# Fitting an antibody to a mixed surface on an acyl-CoA synthetase

How can a binder cover greasy side chains when charged ones lie right beside them? Burying hydrocarbon is favorable, but taking water away from a charge is costly unless a polar partner replaces it. This site on an Acetobacter acyl-CoA synthetase poses that problem across several strands and an acidic loop.

The target sequence, possibly a single domain: MPHLFRTLGLFCATITATPALAQDTPPATSAQMYTGSMAGGQGTLKLVQTGDETFAEVSVVGDTCAGSAEGAAARHGTTWVVTTDPEYNGQSCRITFRMGAHGVIGSEEQNCAPYHNGACAFTHAQLARTAQ

The starting antibody Fv: VH: DVQLQESGPSLVKPSQTLSLTCSVTGDSVLIHYWSWIRKFPGNRLEYMGYVNIFDQAHYNPSLKSRISITRDTSKNQYYLDLNSVTTEDTATYYCANLKKGYWGQGTLVTVSA VL: DIVLTQSPATLSVTPGNSVSLSCRASQSIGLRLHWYQQKSHESPRLLIKAANQLESGIPSRFSGSGSGTDFTLSINSVETEDFGMYFCQQTDLFTSTFGGGTKLEIK

The predicted pose of the binder on its target:
């Protein structure tokens, strides 16, 4: 974590170099949104990175189906892996997104059936970066 | 050690906007989904909506265009605005993170002339 | 909209006896059903997550079962602190609904 400490000179009898009011820098935060298709409908991957931690929301909405999952996200080379807490029958849903130059170029899932219904799933994602 | 605390007026006149604040400590409103729920006299609970990590809100269709849920990550707070209230909006209002099971203590808001 | 119907509306029980509370969904929701307790002047308290997962700190006399459309909250040997309202809640993609509640009261 970068800390900027800068001291300002003072004219008073007491020397206090107040940095340009040095402050602890809050953790760096970034947000990324990807939209496009997933199995069965329109898909969205939302990522929020704060410091070393990344949290994700994944959704798919079709005409007669839907899905949603949220969890910690970890980067492994050219993939993001989203893992839910172990909620249903003590198991975690895991979603692996393959990243290309312009967004998500594929995805796979493991143990995610409780998080979607019908023809919707978090697989086969083709998502373009849309906002930060 | 997560705490949620509602604040705002306890009495609102009909046709006015009900505005509430949820202050969160021990977790960040930047991450997760943060909801508002209300309990009517007679013990009926109604889910009102939530705000997500991109400041997109999703609302109970019954509340349609008169509800707004927003957040201020610099204050670690999120907000409820309910427009054009009537006496039917008299309820105890809770802020909550439903996934984690965190609830505020609730605040009773009475809508009366 | 998914409608949750809780029954009975009121359940009178002598402490020490066991009870079952029902929640029926208007369409299949898989395991996306959660149970809450609310005592007078308190906030709702999550008891059971995902139909059958007991929350940390909740006494083992509470249990949940069911999937799809029919769900049950069971309280084995009701204690005096168990009296109050019980709500089921379903979670969907962008919204949620609550059942109408069951009031558990002393007989």
């Amino acid at each position: 974590m970068p800390h900027l400490f800068r001291t300002l000179g003072l004219f008073c009898a007491t020397i206090t170099a107040t940095p340009a009011l040095a402050q602890d820098t809050p953790p760096a935060t970034s947000a990324q949104m990807y939209t496009g298709s997933m199995a069965g409908g329109q898909g969205t991957l939302k990522l929020v990175q704060t410091g070393d931690e990344t949290f994700a929301e994944v959704s798919v909405v079709g005409d007669t189906c839907a899905g949603s999952a949220e969890g910690a996200a970890a980067r492994h080379g050219t993939t993001w892996v989203v893992t839910t807490d172990p909620e249903y029958n003590g198991q975690s849903c895991r979603i692996t997104f393959r990243m290309g130059a312009h967004g998500v170029i594929g995805s796979e899932e493991q143990n995610c059936a409780p998080y979607h219904n019908g023809a919707c799933a978090f697989t086969h994602a083709q998502l373009a970066r849309t906002a930060q | 050690d997560v705490q949620l605390q509602e604040s705002g007026p306890s009495l609102v006149k009909p046709s006015q906007t009900l505005s509430l604040t949820c202050s969160v400590t021990g977790d960040s409103v930047l991450i997760h989904y943060w909801s508002w729920i209300r309990k009517f006299p007679g013990n009926r609970l109604e889910y009102m909506g939530y705000v997500n990590i991109f400041d997109q809100a999703h609302y109970n269709p019954s509340l349609k265009s008169r509800i707004s849920i927003t957040r201020d990550t610099s204050k670690n707070q999120y907000y409820l605005d309910l427009n054009s209230v009537t006496t039917e909006d008299t309820a105890t209002y809770y802020c909550a993170n439903l996934k984690k099971g965190y609830w505020g203590q609730g605040t009773l808001v009475t809508v009366s002339a | 909209d998914i409608v949750l119907t809780q029954s009975p509306a009121t359940l009178s029980v002598t402490p020490g006896n066991s009870v079952s509370l029902s929640c029926r969904a208007s369409q299949s929701i898989g395991l996306r059903l959660h149970w809450y307790q609310q005592k007078s002047h308190e906030s709702p308290r999550l008891l059971i997550k995902a139909a059958n997962q007991l929350e940390s700190g909740i006494p083992s006399r509470f249990s949940g079962s069911g999937s799809g459309t029919d769900f049950t909250l069971s309280i084995n040997s009701v204690e005096t602190e168990d009296f109050g309202m019980y709500f089921c809640q379903q979670t969907d993609l962008f919204t949620s609904t609550f059942g109408g509640g069951t009031k558990l009261e002393i007989k």

All structures and outcomes here are computed, and no affinity has been measured. Numbering is sequential along each chain. Binder residues carry the label VH or VL, and unlabelled residues belong to the target. Each mutant is made from the best design so far, the working design, and compared with it.

## The Tyr88 loop and the neighboring strands

What does VL Leu31→Tyr do in CDR-L1?

Result: Predicted affinity decreases. VL Leu31 rests against Tyr88, while the mutant has no reliable placement on the target. A larger, rigid ring may be hard to accommodate here. The starting design stays.

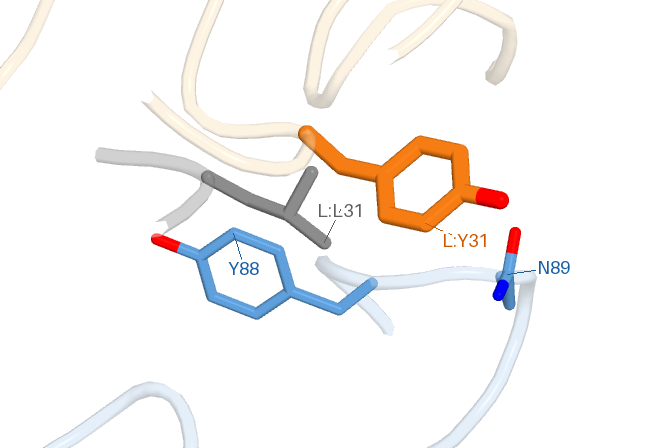
VL Leu31→Tyr near Tyr88 and Asn89, with the old side chain gray, the new one orange and target residues blue. Only one of the repeated predictions is pictured each time, with dashes for its possible hydrogen bonds; the description keeps to bonds found in a majority of the models.

How does VL Ala50→Pro fare in CDR-L2?

Result: It comes out behind in the prediction and is dropped. VL Ala50 also touches Tyr88, and again the model cannot place the mutant with confidence. Proline restricts the backbone and removes its NH, which may disturb this CDR.

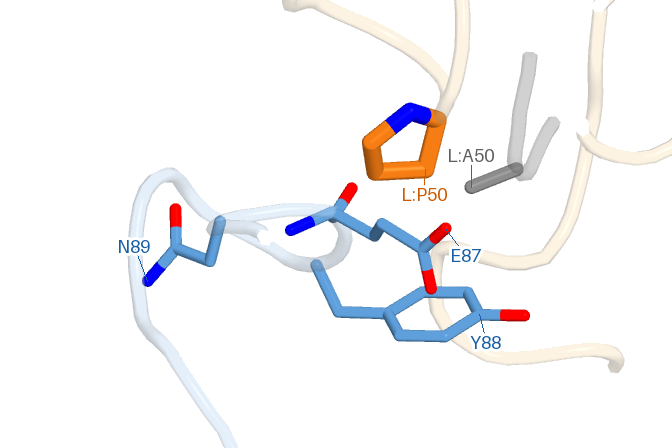
VL Ala50→Pro near Glu87, Tyr88 and Asn89.

What follows from VH His32→Arg + Tyr33→Ser in CDR-H1?

Result: The pair is expected to enhance affinity and enters the working design. VH His32 lay against Phe55, and VH Tyr33 packed against and hydrogen-bonded to Glu57. The arginine finds no lasting partner, and the serine only grazes Glu57 and Glu70. These sparser contacts do not explain the gain, and neither substitution can be credited alone.

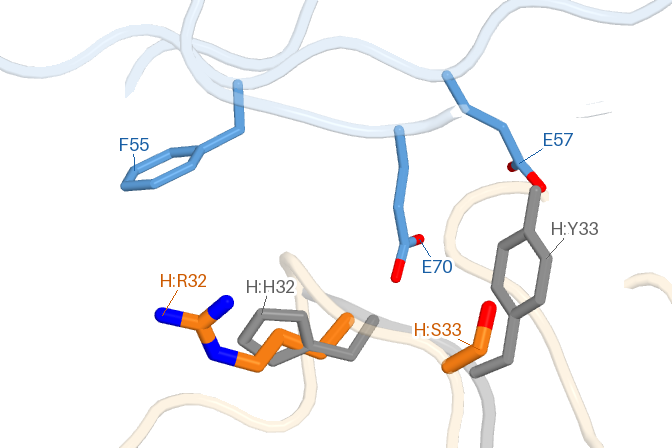
VH His32→Arg + Tyr33→Ser with Phe55, Glu57 and Glu70.

Back in CDR-L1, what about VL Leu31→Met + Arg32→Ser?

Result: Predicted affinity falls sharply, so neither is kept. Both original residues pack against Tyr88, and VL Arg32 also hydrogen-bonds to the Pro114 backbone. The mutant's position is uncertain. Serine probably lacks the reach for either contact, though the methionine could share the blame.

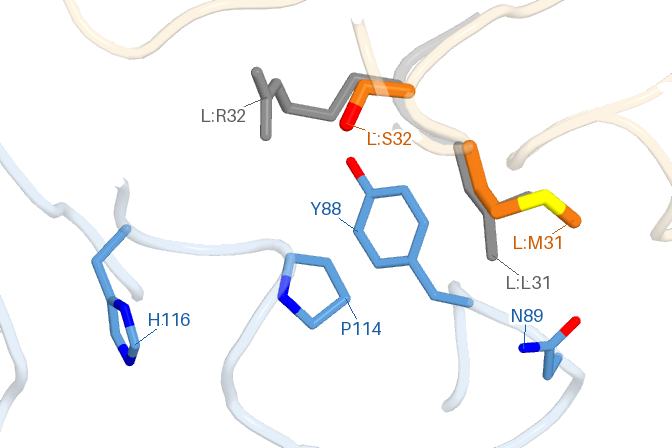
VL Leu31→Met + Arg32→Ser, laid onto the earlier pose, with Tyr88, Asn89, Pro114 and His116.

## The Lys46 strand and the CDR-L3 edge

What is the effect of VH Phe54→Val in CDR-H2?

Result: The mutant is more likely to bind, by the model, and becomes the working design. Valine packs against Lys46 as the ring did, and neighboring VH Ile53 now reaches Ala56. Contacts from VH Lys99 to Glu70 and from VL Leu93 to Gly67 are lost. Lysine's hydrocarbon stem offers a nonpolar surface, which an aliphatic group may fit more easily than a broad ring.

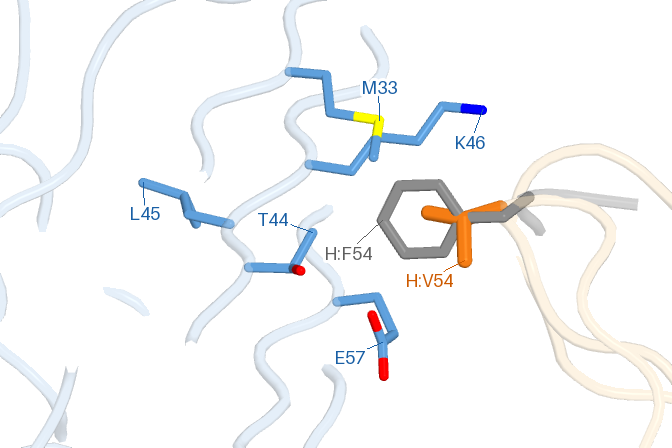
VH Phe54→Val with Met33, Thr44, Lys46 and Glu57.

How does VL Ala50→Pro + Phe94→Ile, spanning CDR-L2 and CDR-L3, compare?

Result: This combination is expected to reduce affinity and is set aside. The proline still meets Tyr88, but the isoleucine hardly reaches Ala66, where VL Phe94 had packed. The binder shifts, losing the backbone hydrogen bond from VH Ile53 to Lys46 and the contact between VL Leu31 and Tyr88. Since the proline was already unfavorable alone, the isoleucine's share is unclear.

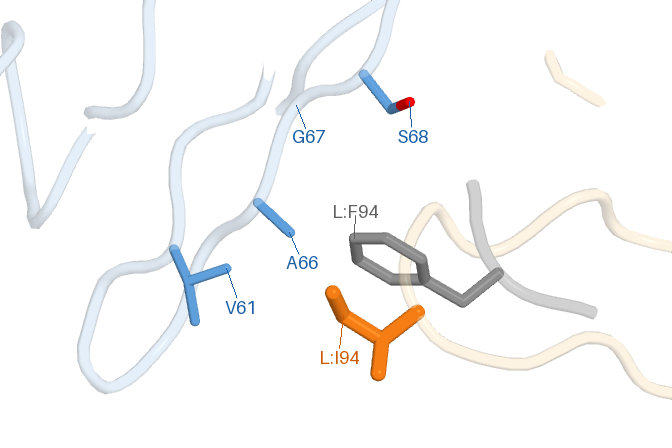
VL Phe94→Ile with Val61, Ala66, Gly67 and Ser68.

What happens with VH Arg32→Pro + VL Phe94→Leu?

Result: The mutant comes out far behind in the prediction and is discarded. Beforehand, VH Arg32 only brushes Glu70 and VL Phe94 lies on Ala66. Afterward, no dependable pose emerges. Proline could distort CDR-H1, or leucine could cover the strand less well than a flat ring, and this pairing cannot separate the two.

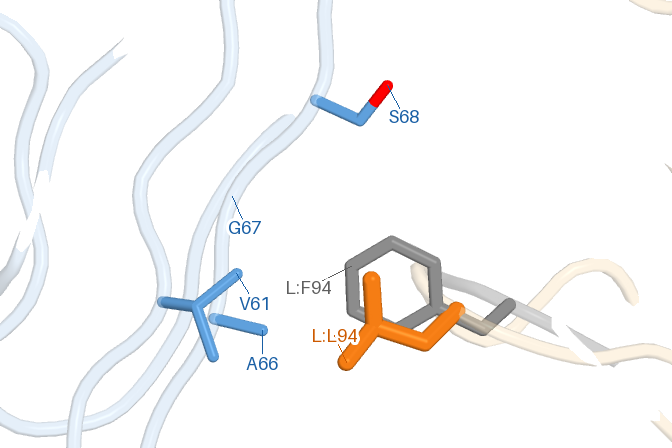
VL Phe94→Leu with Val61, Ala66, Gly67 and Ser68.

Returning to CDR-H2, what does VH Val54→Leu do?

Result: Predicted affinity increases greatly, and the leucine is carried forward. Where valine met only Lys46, leucine spans Thr44, Lys46 and Glu57. VL Lys49 also gains a hydrogen bond to the Pro86 backbone, while VH Ile53 leaves Ala56. With phenylalanine the weakest of the three in the predictions, shape seems to matter more than bulk: leucine reaches farther than valine without a rigid ring.

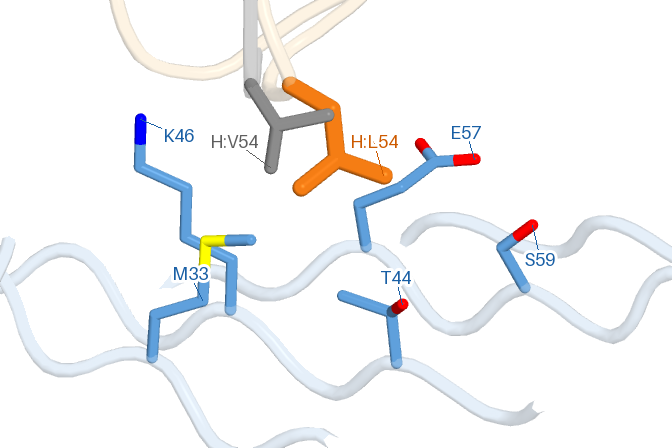
VH Val54→Leu with Thr44, Lys46, Glu57 and Ser59.

## Polar partners across the site

What comes of VH Leu30→Glu + VL Ala50→Asp, in CDR-H1 and CDR-L2?

Result: The pair comes out ahead in the prediction and joins the working design. VH Glu30 retains the leucine's packing on Thr29 and Val48 and adds a hydrogen bond to Thr29. VL Asp50 gives up the alanine's contact with Glu87, stays against Tyr88 and hydrogen-bonds to its backbone. Nearby, VH Ile31 gains Val48 and VL Leu31 loses Tyr88. Each carboxylate finds a donor, which plausibly offsets its loss of water, but their separate contributions are unknown.

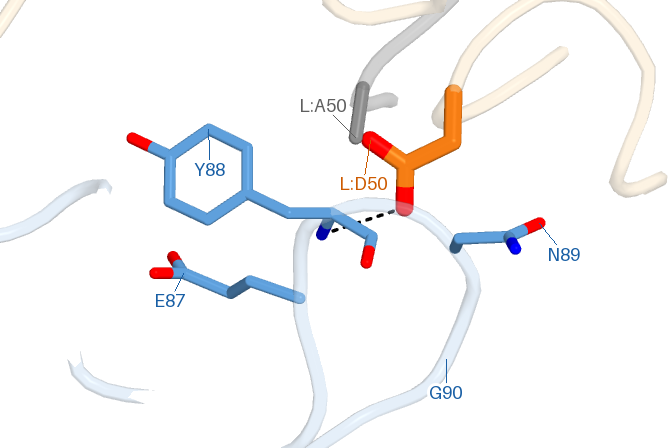
VL Ala50→Asp with Glu87, Tyr88, Asn89 and Gly90.

How does VH Ile53→Met + Lys100→Arg, in CDR-H2 and CDR-H3, perform?

Result: Predicted affinity is essentially unchanged, and the working design stays. Methionine preserves the backbone hydrogen bond to Lys46 and the packing on Glu57, trading its other contact with Lys46 for Val48, Phe55 and Ala56. Arginine forms the same salt bridge to Asp85 as lysine. Both positions appear tolerant of similar chemistry, although opposing effects could cancel.

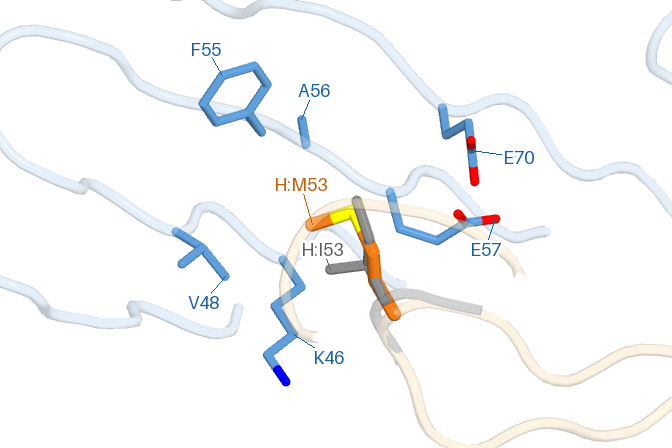
VH Ile53→Met with Lys46, Val48, Phe55, Ala56 and Glu57.

What does VH Gln56→Ser change in CDR-H2?

Result: By the model, the mutant is much less likely to bind, so the glutamine remains. It hydrogen-bonds to Ser59, whereas serine merely skims Glu57. The binder moves, separating VH Glu30 from Thr29 and VH Ile31 from Val48, and new contacts at Glu87, Ala66 and Gly67 do not compensate. Serine is also polar, so the likely shortfall is reach.

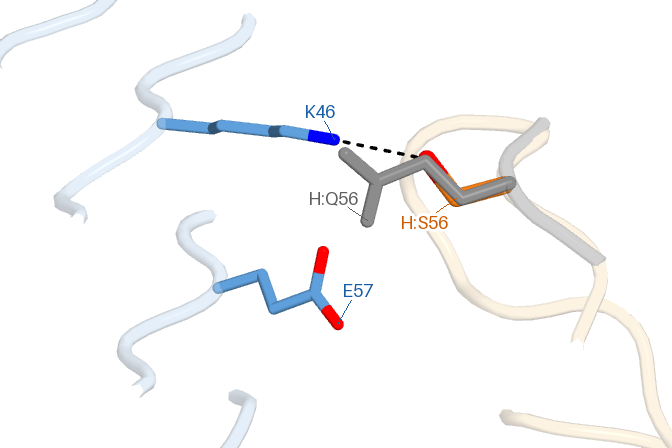
VH Gln56→Ser near Lys46 and Glu57, with the old binder laid onto the new pose.

## The VL face at Tyr88 and Tyr115

What is the outcome of VL Arg32→Leu in CDR-L1?

Result: The two come out about level in the prediction, and the arginine is retained. Leucine likewise packs on Tyr88. VL Asp50 loses its hydrogen bond to the Tyr88 backbone, while VH Lys99 gains packing on Glu87. At this stage, covering the ring seems to matter more than carrying a positive charge.

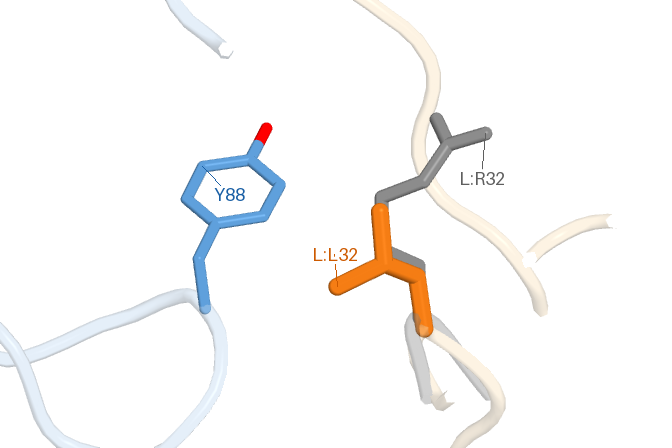
VL Arg32→Leu beside Tyr88.

And VL Leu93→Arg in CDR-L3?

Result: It is expected to reduce affinity severely and is not adopted. VL Leu93 sits against Tyr115 and His116, and the mutant cannot be positioned with confidence. A long, charged side chain may be a poor match for those rings, especially if it is buried without an acidic partner.

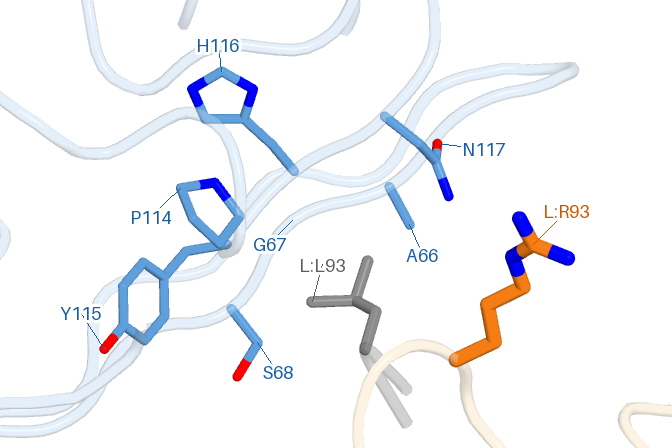
VL Leu93→Arg, laid onto the earlier pose, with Ala66, Gly67, Ser68, Tyr115 and His116.

What does VL Leu31→Met do by itself?

Result: Predicted affinity holds roughly steady, and the leucine stays. VL Leu31 now packs on Asn89, which methionine scarcely touches. Packing also lapses between VH Glu30 and Thr29 and between VL Phe94 and Gly67. This tolerance points to VL Ser32 as the likelier cause of the earlier double mutant's decline, though the surrounding design has since changed.

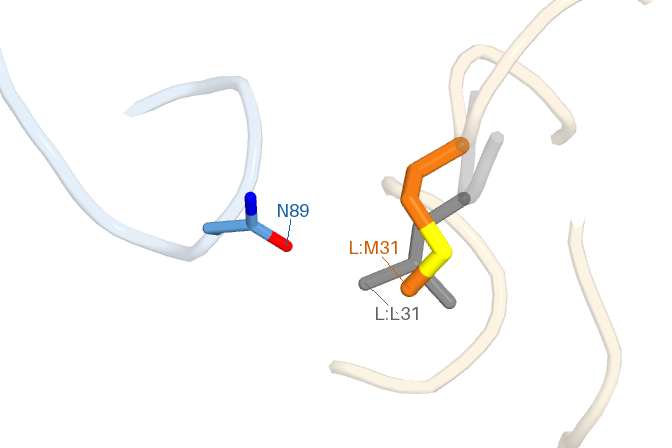
VL Leu31→Met beside Asn89.

## What the target wants

The best design carries VH Leu30→Glu + His32→Arg + Tyr33→Ser + Phe54→Leu + VL Ala50→Asp. It comes out far ahead of the start in the prediction, with a confidently modelled interface.

Its sequence: VH: DVQLQESGPSLVKPSQTLSLTCSVTGDSVEIRSWSWIRKFPGNRLEYMGYVNILDQAHYNPSLKSRISITRDTSKNQYYLDLNSVTTEDTATYYCANLKKGYWGQGTLVTVSA VL: DIVLTQSPATLSVTPGNSVSLSCRASQSIGLRLHWYQQKSHESPRLLIKDANQLESGIPSRFSGSGSGTDFTLSINSVETEDFGMYFCQQTDLFTSTFGGGTKLEIK

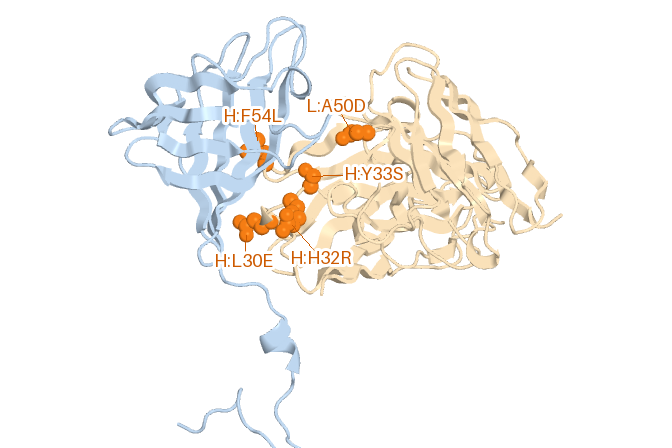
The whole final complex, with the target pale blue, the binder pale orange and side chains that differ from the start as orange spheres.

On the strands, the predictions favor leucine at VH 54 across Thr44, Lys46 and Glu57, and a polar side chain at VH 56 long enough to reach Ser59. Hydrophobic residues at VH 31 and VH 53 supply further packing, with the latter's backbone bonded to Lys46. VH Glu30 hydrogen-bonds to Thr29 and VH Ser33 to Glu70, though each was favored only as part of a pair.

At the acidic loop, the preferred model pairs positive charges at VH 99 and VH 100 with Glu87 and Asp85. It places a hydrogen-bond acceptor at VL 50 against the Tyr88 backbone, and arginine or leucine serves at VL 32 to cover Tyr88. VL 31 accepts leucine or methionine. In CDR-L3, the predictions favor keeping VL Leu93 against Tyr115 and His116, and VL Phe94 over Ala66, Gly67 and Ser68.

They weigh against serine at VH 56, arginine at VL 93, tyrosine at VL 31 and proline at VL 50. Serine at VL 32, proline at VH 32 and aliphatic replacements for VL Phe94 are also suspect, but appeared only alongside other substitutions.